Side-chain swaps in a minibinder against FliS

The target was the bacterial flagellar secretion chaperone FliS.

Target sequence: MRGSLQSYRKVSLESEITVASPHRIIQLMFAGALQRLAQSRYAIEQNDLVNKGIYINKAVGIIIGLSNSLNMDAGGQIAKNLSDLYDFMLRKISEANLNNDVKAIDDVCDILRTIKEGWDAIPADKHNISSHVEAR

Starting minibinder sequence: MTDQEAVDELERELRRLARMARRAPGSPERRERAKRFGRRLIRRGRRVLRRLGDDDQRAAVLKLLVAAQMFMARLL

Structure prediction before any mutation:
């Protein structure tokens, strides 16, 4: 049992691969960004500036990760359009943070939900789409 | 035709594409018709996007284009 750290690491790596496909990893990033934005929205409503900042920073990190995951070489027009959308969302989150503007958060969430709905609807046999670089 | 009217028309056309995409499985003819419609919608949306200056309107069209492109990925 204790004698095989390689066995433990091999099982752990295989569990990560079998638990989360590249398509599923992107789904989790969309859901995570939405959750963090909802938490920041609630923090604004409670006048909780510390938690607002924490959750906004987490949401920003996820959106930067989505933007950095774009396959600009093979993703064509959709990758460019997503890049521009992610840039807009980051600007809008900055406005929300500065102005405590719940509507700006809601606007970003609407964009994220639209992208996520399209991502979720991709059939299993097409989960290797090239708009984002697959996690490898 | 105002910029907002152009954005609103693209939104209506996207909803039509979504309906066509839902009806396309199992029918090569419906799939090809949806593909042709989607390609035209994307081309039109790109033209509208090029002339838009307003950041919010640009984001609305980008969102529509991404949604349309994702529907196209479903159509094979």
């Amino acid at each position: 049992m204790r004698g095989s750290l390689q066995s433990y690491r091999k099982v752990s790596l295989e569990s990560e691969i079998t638990v989360a496909s590249p398509h599923r990893i992107i789904q989790l990033m969309f859901a995570g960004a939405l959750q963090r934005l909802a938490q920041s929205r609630y923090a604004i409503e409670q006048n909780d500036l510390v938690n607002k900042g924490i959750y906004i920073n987490k949401a920003v990190g996820i959106i930067i990760g989505l933007s950095n995951s774009l396959n600009m070489d093979a993703g064509g027009q959709i990758a460019k359009n997503l890049s521009d959308l992610y840039d807009f969302m980051l600007r809008k989150i900055s406005e929300a943070n500065l102005n405590n503007d719940v509507k700006a958060i809601d606007d970003v969430c609407d964009i994220l939900r639209t992208i996520k709905e399209g991502w979720d609807a991709i059939p299993a046999d097409k989960h290797n789409i090239s708009s984002h670089v697959e996690a490898r | 035709m105002t910029d907002q009217e152009a954005v609103d028309e693209l939104e209506r056309e996207l909803r039509r594409l979504a309906r066509m995409a839902r009806r396309a499985p199992g029918s090569p003819e419906r799939r090809e018709r949806a593909k042709r419609f989607g390609r035209r919608l994307i081309r039109r949306g790109r033209r509208v996007l090029r002339r838009l200056g307003d950041d919010d309107q640009r984001a609305a069209v980008l969102k529509l284009l991404v949604a349309a492109q994702m529907f196209m990925a479903r159509l094979l």

All structures and binding effects here were predicted by computation, and none was measured.

The first design carried D55E, on the binder's third helix, and it came out far behind the start in the prediction. Asp55 had rested against the target's Phe88 and formed a salt bridge with its Arg91. Glutamate keeps the charge and adds just one methylene group, yet the binder could no longer be placed reliably. The contacts did not explain so large an effect.

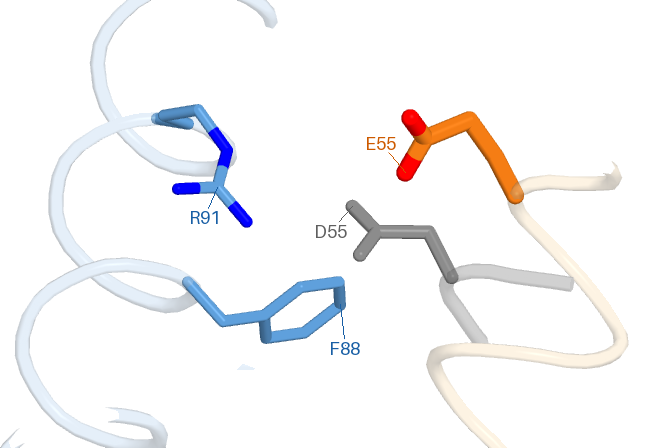
The D55E swap beside Phe88 and Arg91, with the old side chain gray, the new one orange and these target residues blue. Dashes in these pictures mark polar contacts in a single prediction; the description keeps to bonds found in a majority of the models.

R74V, at the other end of that helix, ranked far lower than the start. The arginine had lain against the target's Ala121 and Pro123, while valine kept Ala121 and traded Pro123 for Ile122. A short, branched side chain may have lacked the reach to cover this spot, where a target helix runs into a loop.

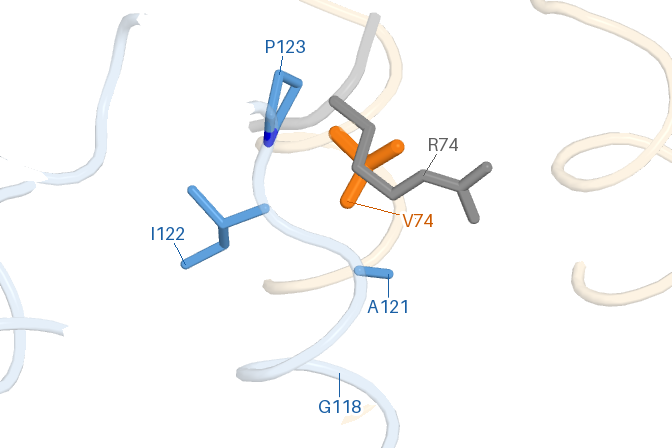
R74V near the target's Ala121, Ile122 and Pro123.

The next design paired two third-helix swaps, D56Y/L65F, and fell far behind in the prediction. The binder's Asp56 had made a salt bridge with the target's Lys92, whereas Leu65 had only grazed the target's Asn81. No dependable arrangement of the complex emerged. Losing the negative charge was a plausible cause, but so was the added bulk at either position.

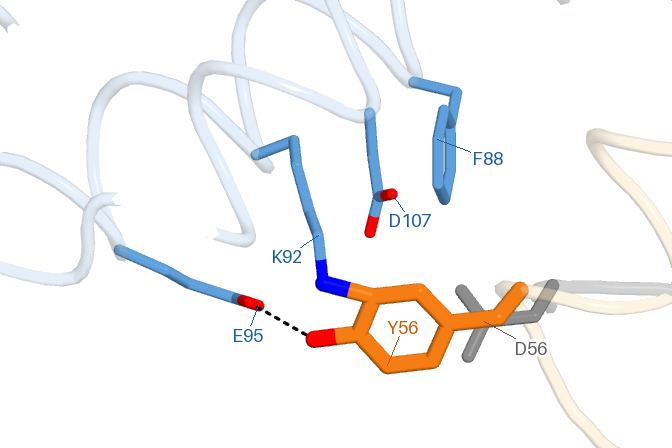
D56Y among the target's Phe88, Lys92, Glu95 and Asp107.

With M70F/R74H, also on the third helix, the design ranked far below the start. Phenylalanine kept methionine's contacts with the target's Gly118 and Trp119 and added Ile78 and Ile122. Histidine, however, lost arginine's contact with the target's Ala121 and scarcely reached Pro123, and the binder shifted. This design alone could not show which swap was responsible.

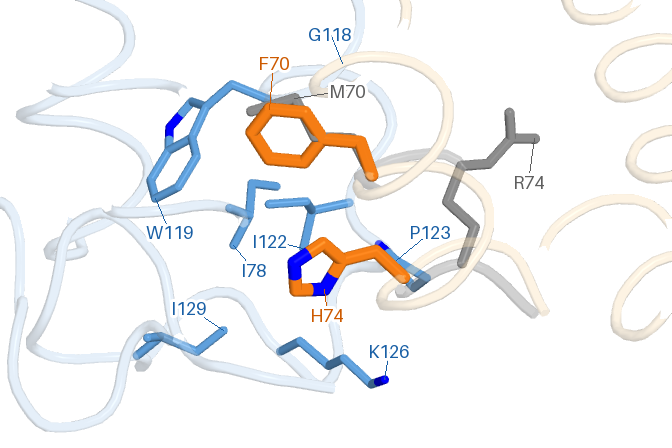
M70F/R74H with target residues including Ile78, Trp119, Ile122 and Pro123.

V66A put the design far behind in the prediction. From the middle of the third helix, Val66 had nestled against the target's Asn81, Leu82 and Leu85. Alanine met Thr114 and Ile115 instead, as the binder settled differently. The binder's Asp55 left the target's Phe88 and Arg91, its Asp56 switched from Lys92 to Lys103, and its Arg46 found a hydrogen bond to Asn81 and a salt bridge with Asp84. Valine's bulk probably helped hold the helix in register, and the new polar contacts did not appear to compensate.

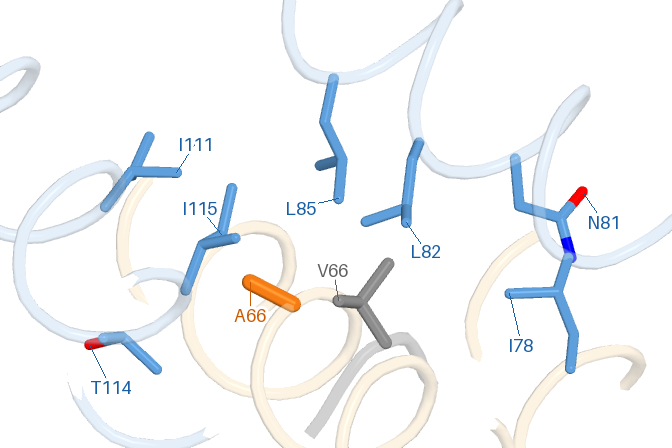
V66A with the target's Asn81, Leu82, Leu85, Thr114 and Ile115.

Over on the binder's second helix, I42V ranked lower than the start. Neither isoleucine nor valine made a lasting contact with FliS, so the interface offered no explanation. The missing methyl group may have mattered to the binder's own packing.

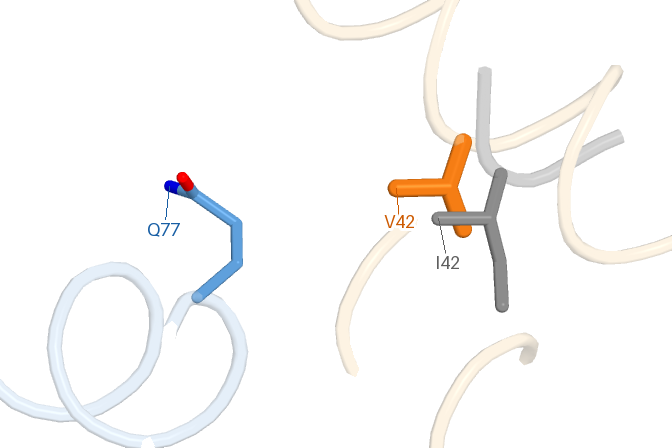
I42V shown with the target's Gln77.

Then came M70F by itself, and it came out ahead in the prediction. The ring kept the contacts with the target's Gly118 and Trp119 and also reached Ile78. Glycine has no side chain and leaves room on a helix surface, which a broad, nonpolar ring could plausibly fill better than methionine. The result also pointed to R74H as the liability in the earlier pair. M70F was carried forward, and this design became the running best.

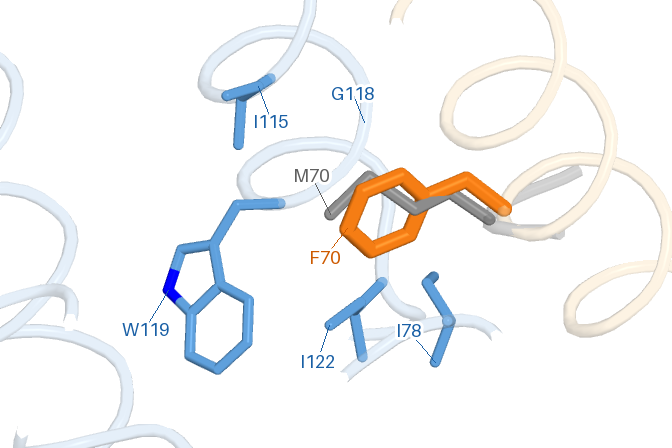
M70F among the target's Ile78, Ile115, Gly118, Trp119 and Ile122.

D55E was tried again, now alongside Phe70, and ranked about level with the running best. Glutamate did what aspartate had done, leaning on the target's Phe88 and pairing with Arg91, while the binder's Phe70 picked up the target's Ile122. The effect of this swap thus depended on its background, perhaps because Phe70 made the fit more forgiving. It was not kept at this step.

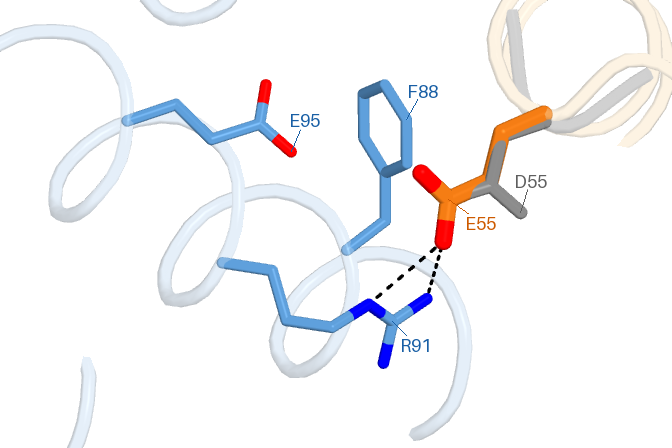
D55E next to the target's Phe88, Arg91 and Glu95.

The Q69L design landed far behind the running best in the prediction. On the third helix, Gln69 had touched the target's Ile78 and hydrogen-bonded to Asn81. Leucine cannot make that bond, and it turned up against the target's Leu85, Ile111 and Thr114 in a displaced complex. The binder's Asp55 and Asp56 lost their salt bridges, and Asp55 also came away from the target's Phe88. A polar group at position 69 seemed to help set where the helix lay.

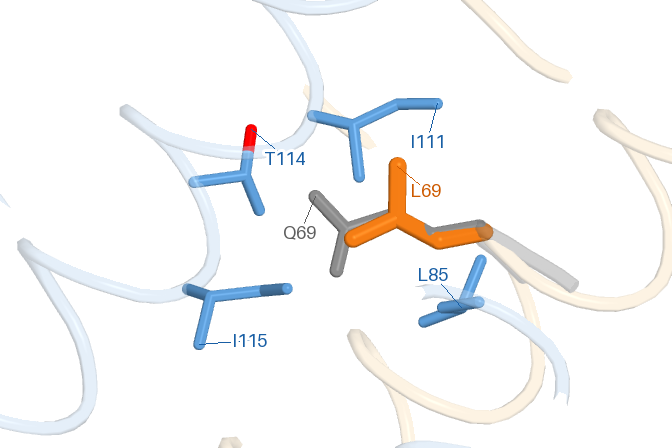
Q69L near the target's Leu85, Ile111 and Thr114, with the old binder superimposed on the new pose.

V66M ranked far lower than the running best. Where valine had fitted against the target's Asn81, Leu82 and Leu85, the longer, more flexible methionine left the binder's placement uncertain. Taken with the alanine result, this suggested a site sensitive to size and shape, where being nonpolar was not enough.

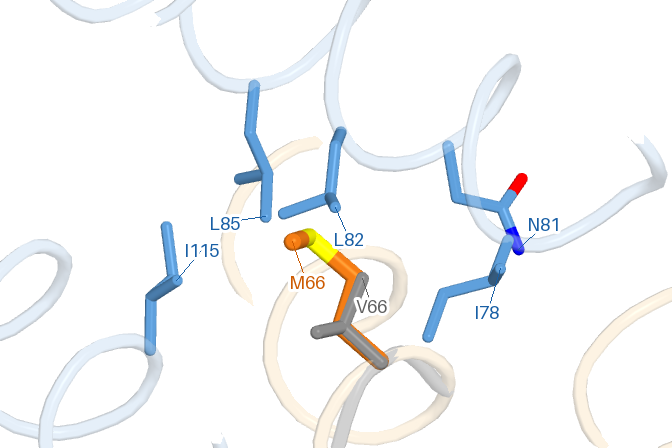
V66M overlaid on the earlier design's pose, beside the target's Asn81, Leu82 and Leu85.

One position along, A67S left the ranking essentially unchanged. Alanine had only brushed the target's Thr114, and serine did the same. With so little contact, a small hydroxyl group apparently had little to add or disturb. The running best kept its alanine.

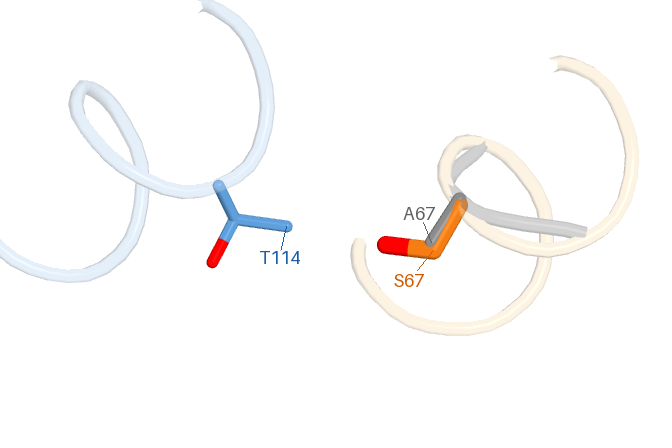
A67S beside the target's Thr114.

With K63H, the design came out far behind in the prediction. In the running best, Lys63 on the third helix had stretched across the target's Ile111 and Thr114 and formed a salt bridge with Asp110. Lysine offers a long hydrocarbon stem with a charged tip. Histidine is shorter, stiffer and mostly neutral, so it probably supplied neither feature, although there was no trustworthy model of the complex to confirm that.

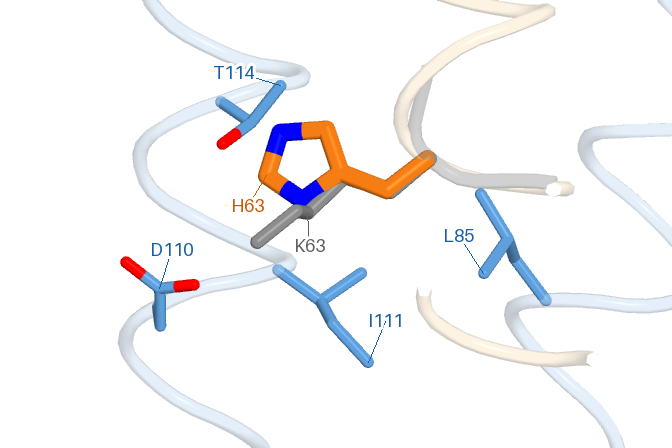
K63H placed on the earlier design's pose, with the target's Leu85, Asp110, Ile111 and Thr114.

At the neighbouring position, L62W ranked far below the running best. Leucine had sat against Asn81, Asp84 and Leu85 along one target helix. With tryptophan, the prediction did not settle on a convincing binding mode. Its large double ring may simply have needed more room than that surface allowed.

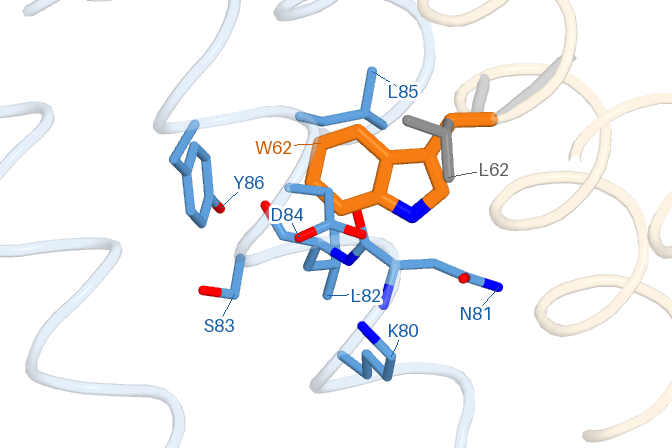
L62W superimposed on the earlier design's pose, along the target's Lys80 to Tyr86.

The D55E/A73I design came out ahead of the running best in the prediction. Glu55 preserved the contact with the target's Phe88 and the salt bridge with Arg91. Near the end of the third helix, Ala73 had hardly reached the target's Lys126, whereas isoleucine packed against it, plausibly along the lysine's hydrocarbon stem. The binder's Leu76 also met Lys126, and its Phe70 gained the target's Ile115 and Ile122. Since D55E alone had made little difference on this background, A73I was the likelier source of the gain, though it was never tried alone. Both swaps were carried into the new running best.

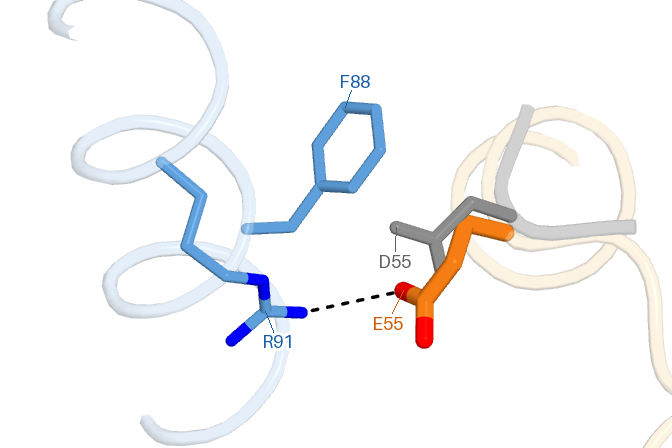
D55E with the target's Phe88 and Arg91.

Against that design, Q69R/F70M ranked far lower. Arginine kept glutamine's contact with the target's Ile78 and its hydrogen bond to Asn81, and added Gln77. Methionine held on to the target's Ile78, Gly118 and Trp119 but lost Ile115 and Ile122. That thinner packing agreed with the earlier preference for phenylalanine, although a cost from the arginine could not be excluded.

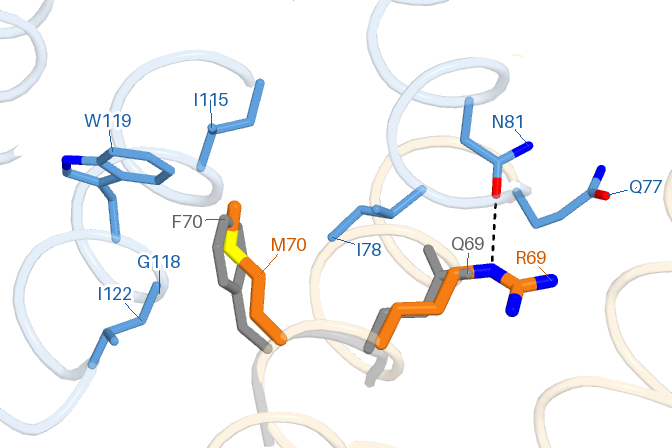
Q69R/F70M with target residues including Gln77, Ile78, Asn81, Ile115, Trp119 and Ile122.

D56Y/L62W trailed far behind in the prediction. It removed the aspartate that paired with the target's Lys92 and the leucine that lay against Asn81, Asp84 and Leu85, and the binder had no clear position on FliS. L62W had been very costly by itself, so this result said little about the tyrosine.

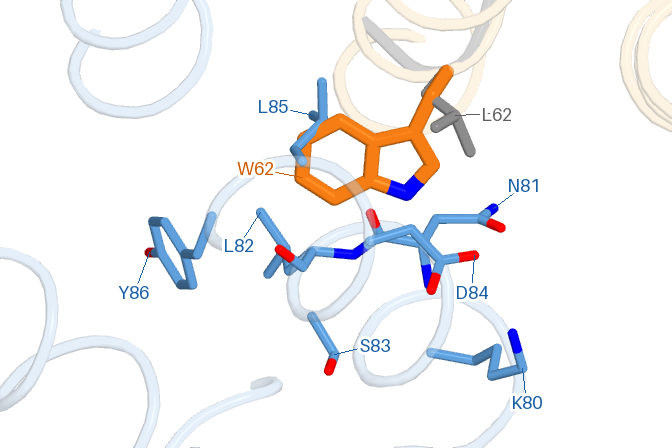
L62W mapped onto the earlier design's pose, near the target's Asn81, Asp84 and Leu85.

Another third-helix pair, A59D/K63I, ranked far lower than the running best. The binder's Ala59 had been tucked against the target's Phe88, and its Lys63 against Ile111 and Thr114. The new complex was too uncertain to read contacts from. Putting a carboxylate against an aromatic ring could have hurt, as could losing a positive charge near the target's Asp110, and the two effects could not be separated.

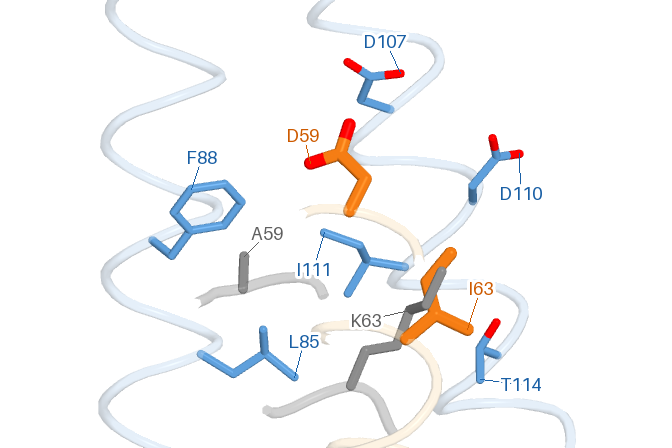
A59D/K63I overlaid on the earlier design's pose, with the target's Phe88, Asp110, Ile111 and Thr114.

R46M/L76F came out far behind the running best in the prediction. On the binder's second helix, methionine touched the target's Gln77 just as arginine had. In the binder's terminal loop, phenylalanine only skimmed the target's Lys126, where leucine had packed, and the binder moved on the target. Either the lost charge or the ring's different shape might have been responsible.

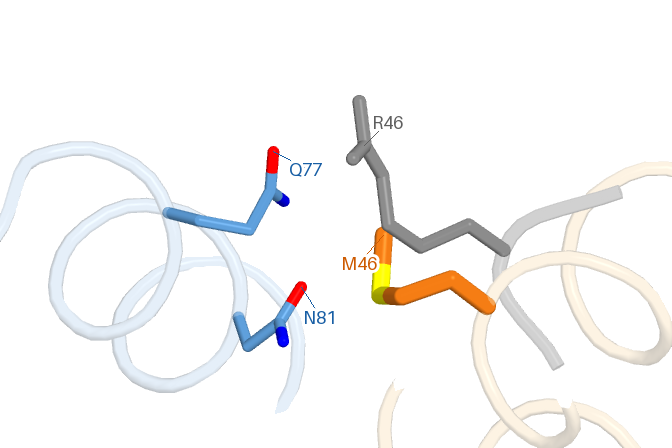
R46M near the target's Gln77 and Asn81.

The best design overall was D55E/M70F/A73I, which ranked far higher than the start and had a confidently predicted interface.

Its sequence: MTDQEAVDELERELRRLARMARRAPGSPERRERAKRFGRRLIRRGRRVLRRLGDEDQRAAVLKLLVAAQFFMIRLL

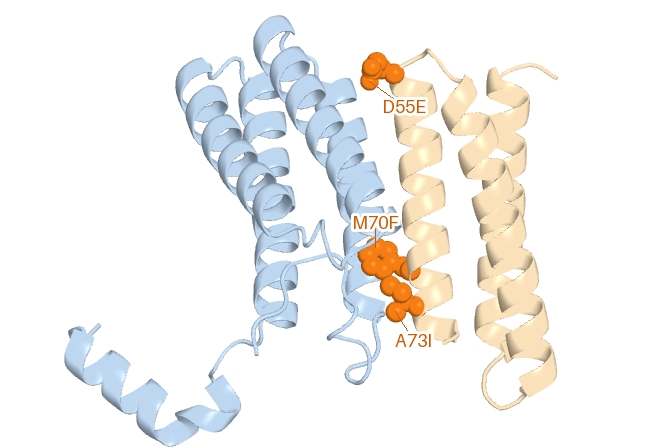
The whole final complex, with FliS pale blue, the binder pale orange and the side chains from D55E/M70F/A73I as orange spheres.

So what did FliS want from a binder? The predictions favored one helix, the binder's third, carrying nearly the whole interface around a closely fitted nonpolar centre. That meant leucine at 62 and valine at 66 against the target's surface around Asn81 and Leu85, and phenylalanine at 70 over its Gly118, Trp119 and nearby isoleucines. Toward the binder's end, they favored the aliphatic Ile73 and Leu76 against the target's Lys126, though neither position was changed alone, and a long arginine at 74 beside its Ala121.

Around that centre, the predictions favored polar side chains that also packed: glutamine at 69 bonding to the target's Asn81, lysine at 63 across its Ile111 and Thr114, and an acid at 55 facing its Arg91, with either acid serving once Phe70 was present. The best design also kept Asp56 opposite the target's Lys92 and a small Ala59 against its Phe88, although the evidence for those came only from paired swaps.

What the predictions argued against was shrinking or lengthening the binder's Val66, putting tryptophan at 62, replacing the polar Gln69 with leucine, and trading Lys63 or Arg74 for shorter, uncharged residues. Even trimming Ile42, which had no steady contact with the target, carried a cost. Added bulk was favored selectively, where FliS appeared to have room for it and the rest of the helix could stay in place.